# Mutating a minibinder against a Phlebobranchia phosphatase

The surface this binder covered belongs to a protein-serine/threonine phosphatase from Phlebobranchia. It runs from the target's N-terminus, across loops that mix small hydrophobic and charged side chains, to a largely nonpolar stretch near the C-terminus.

Target sequence: NMNSIHEITPTLYLCGVAALQNKESVLNKRIGLIVNATIDLGNQSWNGKIDIVRVPVNDVPTAQLSPYFDKVADLLHKNCQNGTRCLVHCVAGVSRSATLCIVYLMKYHRMSLRDAHTHVKSRRPFIRPNAGFWKQLVEYEKKIYGRNSVKMVQSSIGLIPDVYVAETRNMVPFFGRSRR

Starting binder, 70 residues: EKIKEKILKLFLKDNSYYSVLMYMVENNFDEKEVEKVYKIARKRLKEQKDYFQLFDLENLYRSYLKKIEQ

Here is the predicted structure of the unmutated complex.
């Protein structure tokens, strides 16, 4: 449900802007840090009760989210070690913010990309990082672990992570290109 | 009502076409409004050649149509 805040770990939560409209829900979770992964969405007022950090990136495959991966993961870890509960959001809560949560799990919970994605998706079933963010996640996994659990593969709908290959088997072949 | 319209505008500004349709379906927007947004989204995603999101959009709309016919 897009109106929901989902618990990724006991100290880390994920949502979109629809859930932020219910300020009581956010306050009742005792959030001390919000990571706002949008360009245009202004910060909500929390009367100084919640620290806000911005990650101003569009949800498009060409956007560079990876420069923020370590910075955000380290910030989340520092706050979680202090007992501070953190909320990561973007507009829909399915791509930018989900990607940042996956990175945190990879770096500080020692999860492979595949396992981290499975975990976040088990908590918020409709997450769907864009294909560019998937490429950045694959590159990041190689950087920190020296190997990959997820590969980018060509498909009828473009370059996708191999976790989605089964979904595309029944798709009509990609014949939008003319034969010449 | 007005909150739903504000959220809808934010999703559209963000080019989150799959997500805006999902939000509208979950929040019981009228069938004609859902169809209108779907058609706009499909056109934009085809123009952008964003076939990854287009795949998700088509599956969502097809599932939606089946549900409202039951």
């Amino acid at each position: 449900n897009m109106n929901s805040i989902h618990e990724i770990t006991p100290t880390l939560y994920l949502c979109g802007v629809a859930a932020l409209q219910n300020k009581e829900s956010v306050l009742n979770k005792r959030i001390g840090l919000i990571v706002n992964a949008t360009i245009d969405l202004g910060n909500q007022s929390w009367n100084g009760k919640i620290d806000i950090v911005r990650v101003p990136v569009n949800d498009v495959p060409t956007a560079q989210l990876s420069p923020y991966f370590d910075k955000v993961a380290d910030l989340l870890h520092k706050n979680c070690q202090n007992g501070t509960r953190c909320l990561v959001h973007c507009v829909a809560g399915v791509s930018r913010s989900a990607t940042l949560c996956i990175v945190y799990l990879m770096k500080y919970h020692r999860m492979s990309l595949r396992d981290a994605h499975t975990h976040v998706k088990s908590r918020r079933p409709f997450i769907r990082p864009n294909a560019g963010f998937w490429k950045q996640l694959v590159e990041y996994e190689k950087k920190i672990y020296g190997r990959n659990s997820v590969k980018m593969v060509q498909s009828s709908i473009g370059l996708i992570p191999d976790v989605y290959v089964a979904e595309t088997r029944n798709m009509v072949p990609f014949f939008g290109r003319s034969r010449r | 009502e007005k909150i739903k319209e504000k959220i809808l505008k934010l999703f559209l500004k963000d080019n989150s076409y799959y997500s805006v349709l999902m939000y509208m379906v979950e929040n019981n927007f009228d069938e004609k409004e859902v169809e209108k947004v779907y058609k706009i989204a499909r056109k934009r995603l085809k123009e952008q050649k964003d076939y990854f999101q287009l795949f998700d959009l088509e599956n969502l709309y097809r599932s939606y149509l089946k549900k409202i016919e039951q």

All structures and binding effects described here were predicted by computer, not measured at the bench.

At the start, binder helices 1 and 2 lay against target M2, A18, Q21, V91 and A92, while helix 4 reached target R128, I157 and Y164. In each round, a script mutated the working design, meaning the best one so far.

## Round 1: F11I and S19Y

F11I with S19Y left predicted affinity about level, so neither was kept. In helix 1, F11 had rested against target M2, V17, V91 and A92, whereas isoleucine only grazed M2 and V91. In helix 2, tyrosine reached further than serine, contacting target V94 and hydrogen bonding to the F126 backbone. Gains may have offset losses, though the binder also shifted position.

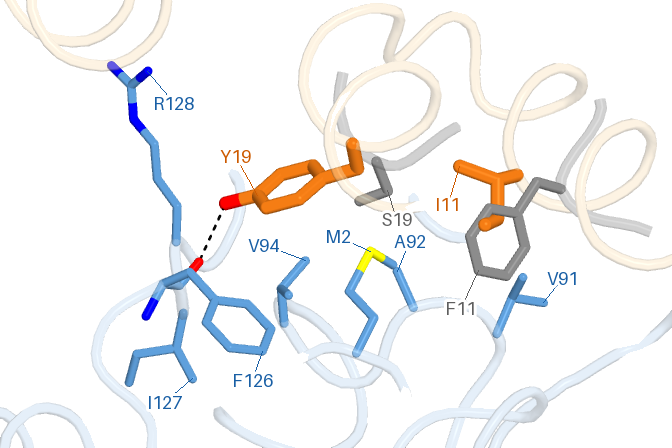
S19Y and F11I near target M2, V91, V94 and F126, with old side chains gray, new ones orange and target residues blue. The close-ups each come from a single predicted structure, whose polar contacts are dashed; the text goes by what most predictions agree on, which may be fewer bonds.

## Round 2: K13R and Y23N

With K13R and Y23N, predicted affinity fell sharply, and both were discarded. Arginine in helix 1 loosened lysine's contact with target D40. In helix 2, Y23 had covered target M2 and A18; asparagine instead hydrogen bonded to target N3, which lost its bond to binder N27. Uncovering that nonpolar patch was plausibly costly.

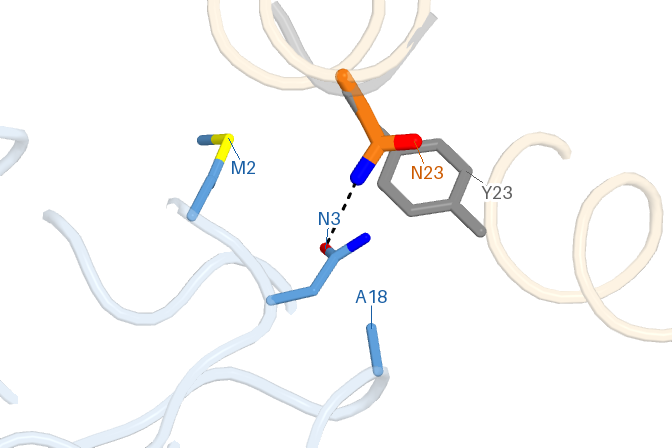
Y23N beside target M2, N3 and A18.

## Round 3: F11G and F55Y

The F11G and F55Y variant was expected to bind about as well as the working design and was not adopted. Glycine gave up nearly all of F11's contacts. In helix 4, tyrosine kept target I157 and M171 but lost E167. The binder shifted, bringing L10 onto target V91 and D14 into a backbone hydrogen bond with target D59, which may have compensated.

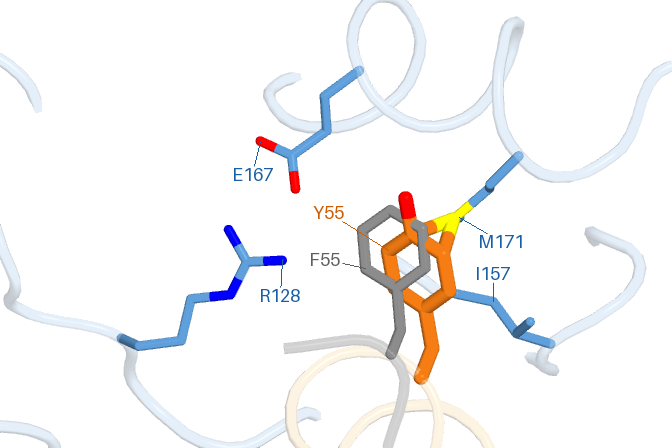
F55Y among target R128, I157, E167 and M171.

## Round 4: I7D and S19A

I7D and S19A produced what was expected to be a weaker binder, and were dropped. I7 in helix 1 had leaned on target A18 and Q21. Aspartate hydrogen bonded to Q21 but left A18, probably a poor trade of hydrophobic contact for charge. Alanine at 19, like serine, only brushed the target.

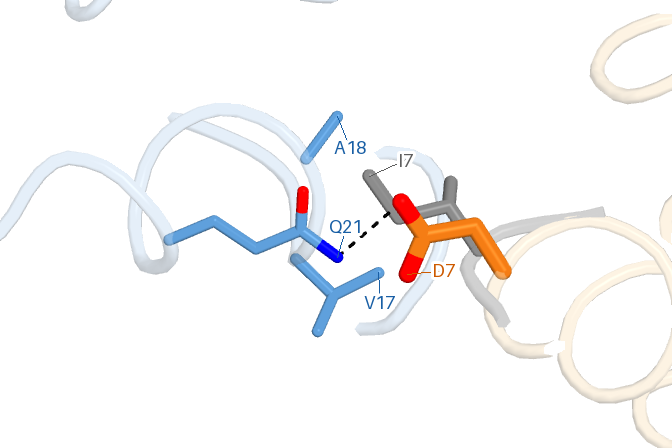
I7D next to target V17, A18 and Q21.

## Round 5: K13N and D14V

Predicted affinity dropped steeply with K13N and D14V, so the working design stood. Both sit in helix 1. Valine preserved D14's contact with target V91 but could not replace its salt bridge to target R96, and asparagine scarcely reached target D40. Losing charges that complemented the target is a likely explanation.

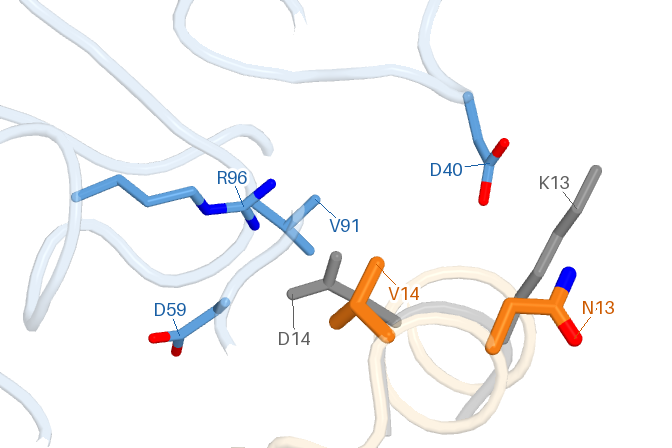
D14V and K13N near target D40, D59, V91 and R96.

## Round 6: I7V and E26Q

I7V plus E26Q made little difference to predicted affinity and went no further. Valine still met target A18 and Q21. In helix 2, glutamine lost glutamate's contact with target N1 but retained the hydrogen bond to the target M2 backbone, an interaction that needs no charge.

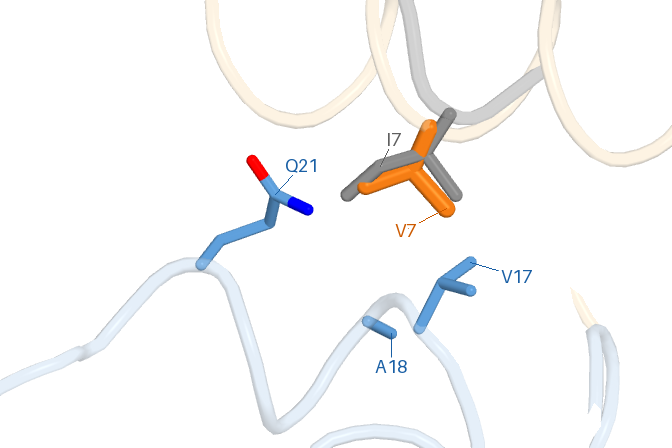
I7V with target V17, A18 and Q21.

## Round 7: F11I and Y51F

Combining F11I with Y51F lowered predicted affinity, and the pair was set aside. Of F11's partners, isoleucine held only target V91. In helix 4, removing Y51's hydroxyl preserved contact with target I157 but not F174. F11I had been tolerated in round 1, so either S19Y had compensated there or Y51F contributed here.

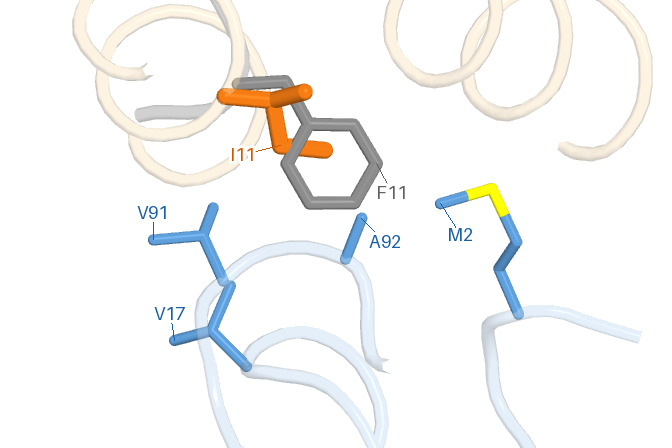
F11I facing target M2, V17, V91 and A92.

## Round 8: S19P and Y51G

S19P and Y51G raised predicted affinity, and this became the working design. Proline settled against target A92 and V94, which serine had only skimmed; its ring is nonpolar and is often tolerated near the start of a helix. Glycine surrendered most of Y51's contact with target I157 and F174, but neighboring F52 gained a backbone hydrogen bond to I157. Removing bulk may have let helix 4 approach more closely, although neither mutation was tested alone.

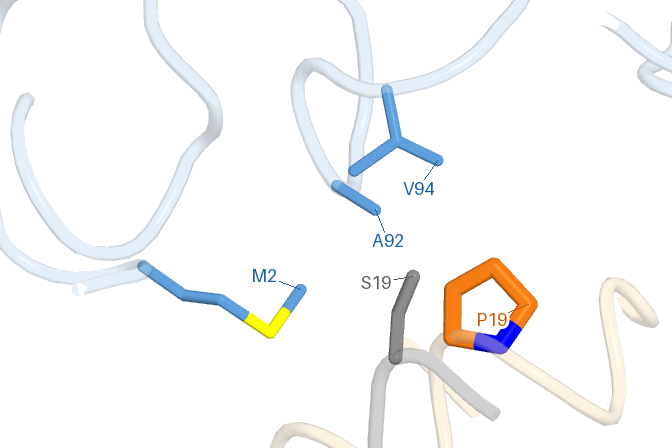
S19P beside target M2, A92 and V94.

## Round 9: D56T and R62K

Predicted affinity held roughly steady after D56T and R62K, both in helix 4, and neither was retained. D56 had formed a salt bridge with target R128 while sitting near the like charge of target E167. Threonine hydrogen bonded to R128 and touched target F174, perhaps giving up attraction and repulsion together. Neither residue at 62 made steady contact.

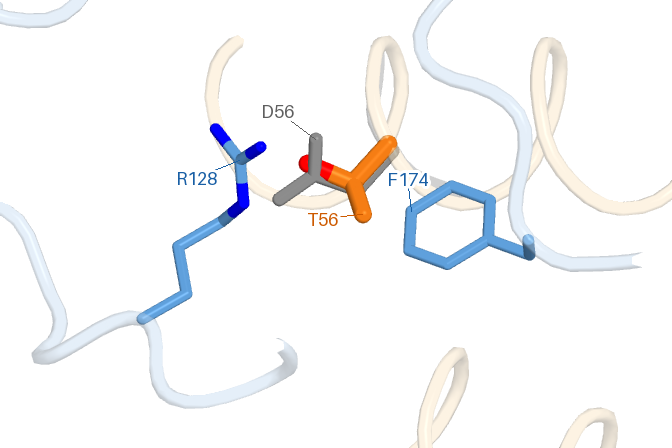
D56T with target R128 and F174.

## Round 10: L10G and D14W

The design carrying L10G and D14W was expected to be a much weaker binder and was rejected. Glycine removed L10's contacts with target V17 and L41, and may have loosened helix 1. Tryptophan reached target D40, L41 and V91 but forfeited the R96 salt bridge. As in round 5, losing that bridge accompanied a large predicted decline.

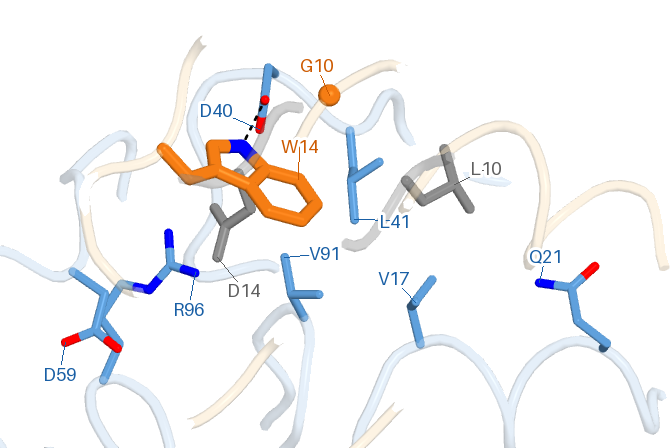
D14W and L10G near target V17, D40, L41, V91 and R96.

## Round 11: F11W and S16H

F11W together with S16H sent predicted affinity far down, so both were abandoned. Tryptophan exchanged target V17 for A18 and hydrogen bonded to the V91 backbone. In the loop after helix 1, histidine kept serine's hydrogen bond to target D59 and added contact with A92. However, binder P19, E26 and N27 lost contacts with target V94, M2 and N3, respectively, suggesting that the extra bulk disturbed helix 2.

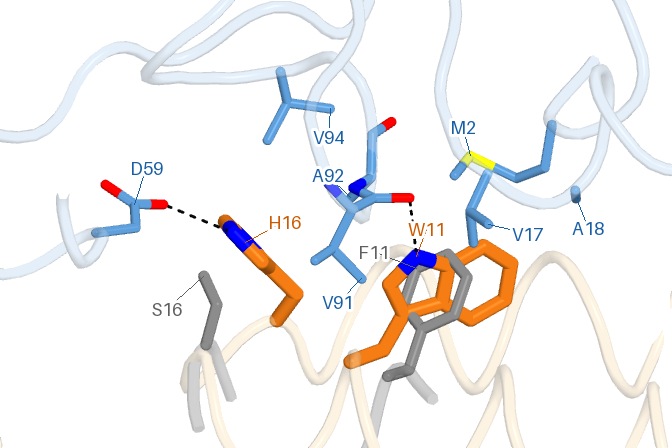
F11W and S16H among target M2, A18, D59, V91 and A92.

## Round 12: P19A and R62K

Under P19A and R62K, predicted affinity fell, and the working design stayed. Alanine lost proline's snug fit against target A92 and V94, while K62 merely grazed target P173. Since R62K had been tolerated in round 9, removing proline was the likelier cause.

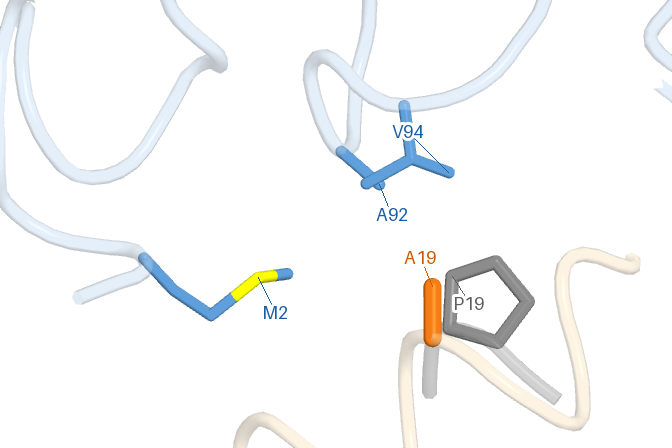
P19A near target M2, A92 and V94.

## Round 13: S16Q and F52M

S16Q with F52M was expected to give a stronger binder, and both were carried forward. Glutamine maintained the hydrogen bond to target D59 and extended to A92. In helix 4, methionine kept F52's contacts with target R128 and Y164 and lay against I157 and T168, giving up N130, A131, I160 and the backbone hydrogen bond. A flexible chain may have fitted better than a rigid ring, but the two effects could not be separated.

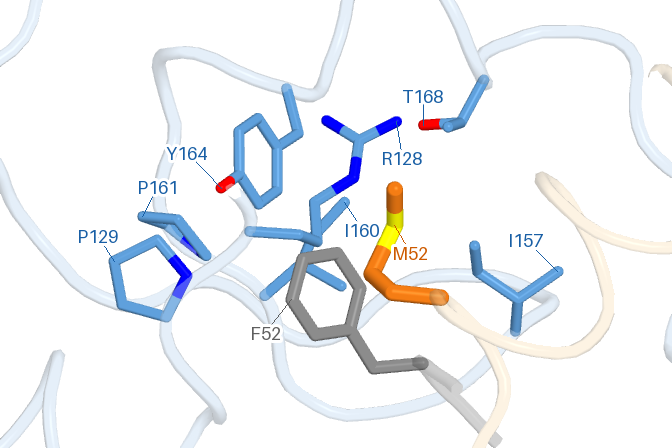
F52M among target R128, I157, Y164 and T168.

## Round 14: F11L and M22L

No clear change in predicted affinity followed F11L and M22L, which were not taken up. L11 retained target M2, V91 and A92, missing only V17. In helix 2, L22 covered target M2 and F126 as methionine had. Leucine apparently supplied enough nonpolar surface at both sites.

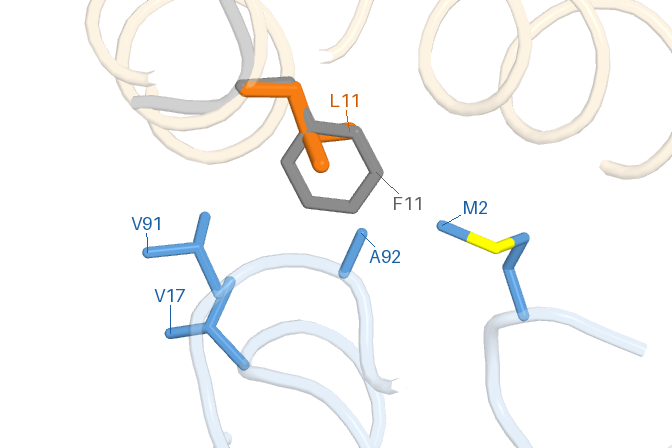
F11L against target M2, V17, V91 and A92.

## Round 15: F11L and R42K

Pairing F11L with R42K yielded much the same predicted affinity, leaving the working design unchanged. Leucine again replaced most of F11's contacts, and position 42 in helix 3 had no steady contact with either side chain. This supported the idea that position 11 did not need an aromatic ring.

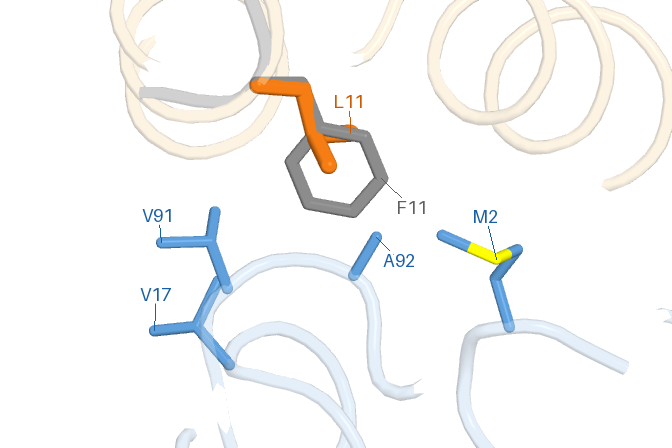
F11L shown with target M2, V17, V91 and A92.

## The resulting design

The best design came from round 13 and carried S16Q, S19P, Y51G and F52M. It was expected to be a much stronger binder than the starting design, and its interface was predicted with confidence.

Final sequence: EKIKEKILKLFLKDNQYYPVLMYMVENNFDEKEVEKVYKIARKRLKEQKDGMQLFDLENLYRSYLKKIEQ

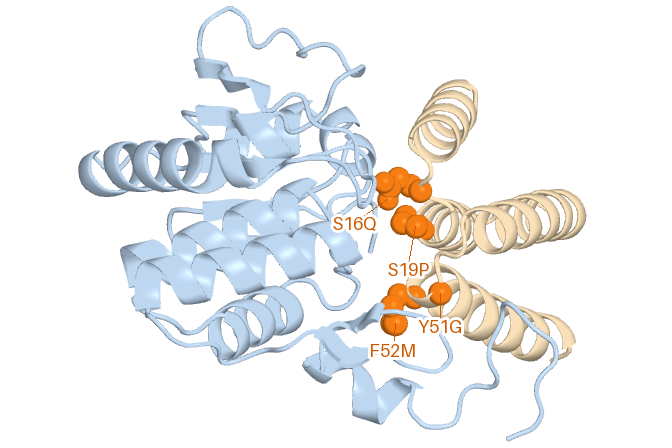
The final complex, with the target pale blue, the binder pale orange and side chains that differ from the start as orange spheres.

## What this target wants from a binder

Because mutations came in pairs, preferences at single positions are inferences. The predictions favor hydrophobic binder residues over the target's N-terminal patch and nearby loop: isoleucine or valine at 7, phenylalanine or leucine at 11, proline at 19, methionine or leucine at 22, and tyrosine at 23.

Around these, they favor aspartate at binder position 14 for target R96, glutamine at 16 for target D59, and glutamate or glutamine at 26 for the target M2 backbone. In helix 4, the preferred combination was glycine at 51 and methionine at 52, with F55 against target M171 and F174, and aspartate or threonine at 56 facing target R128.

The predictions argue against breaking the R96 salt bridge, putting small polar or charged residues at binder positions 7 or 23, and crowding 11 and 16 with larger rings. Shrinking position 11 was sometimes tolerated, but never came with a predicted gain.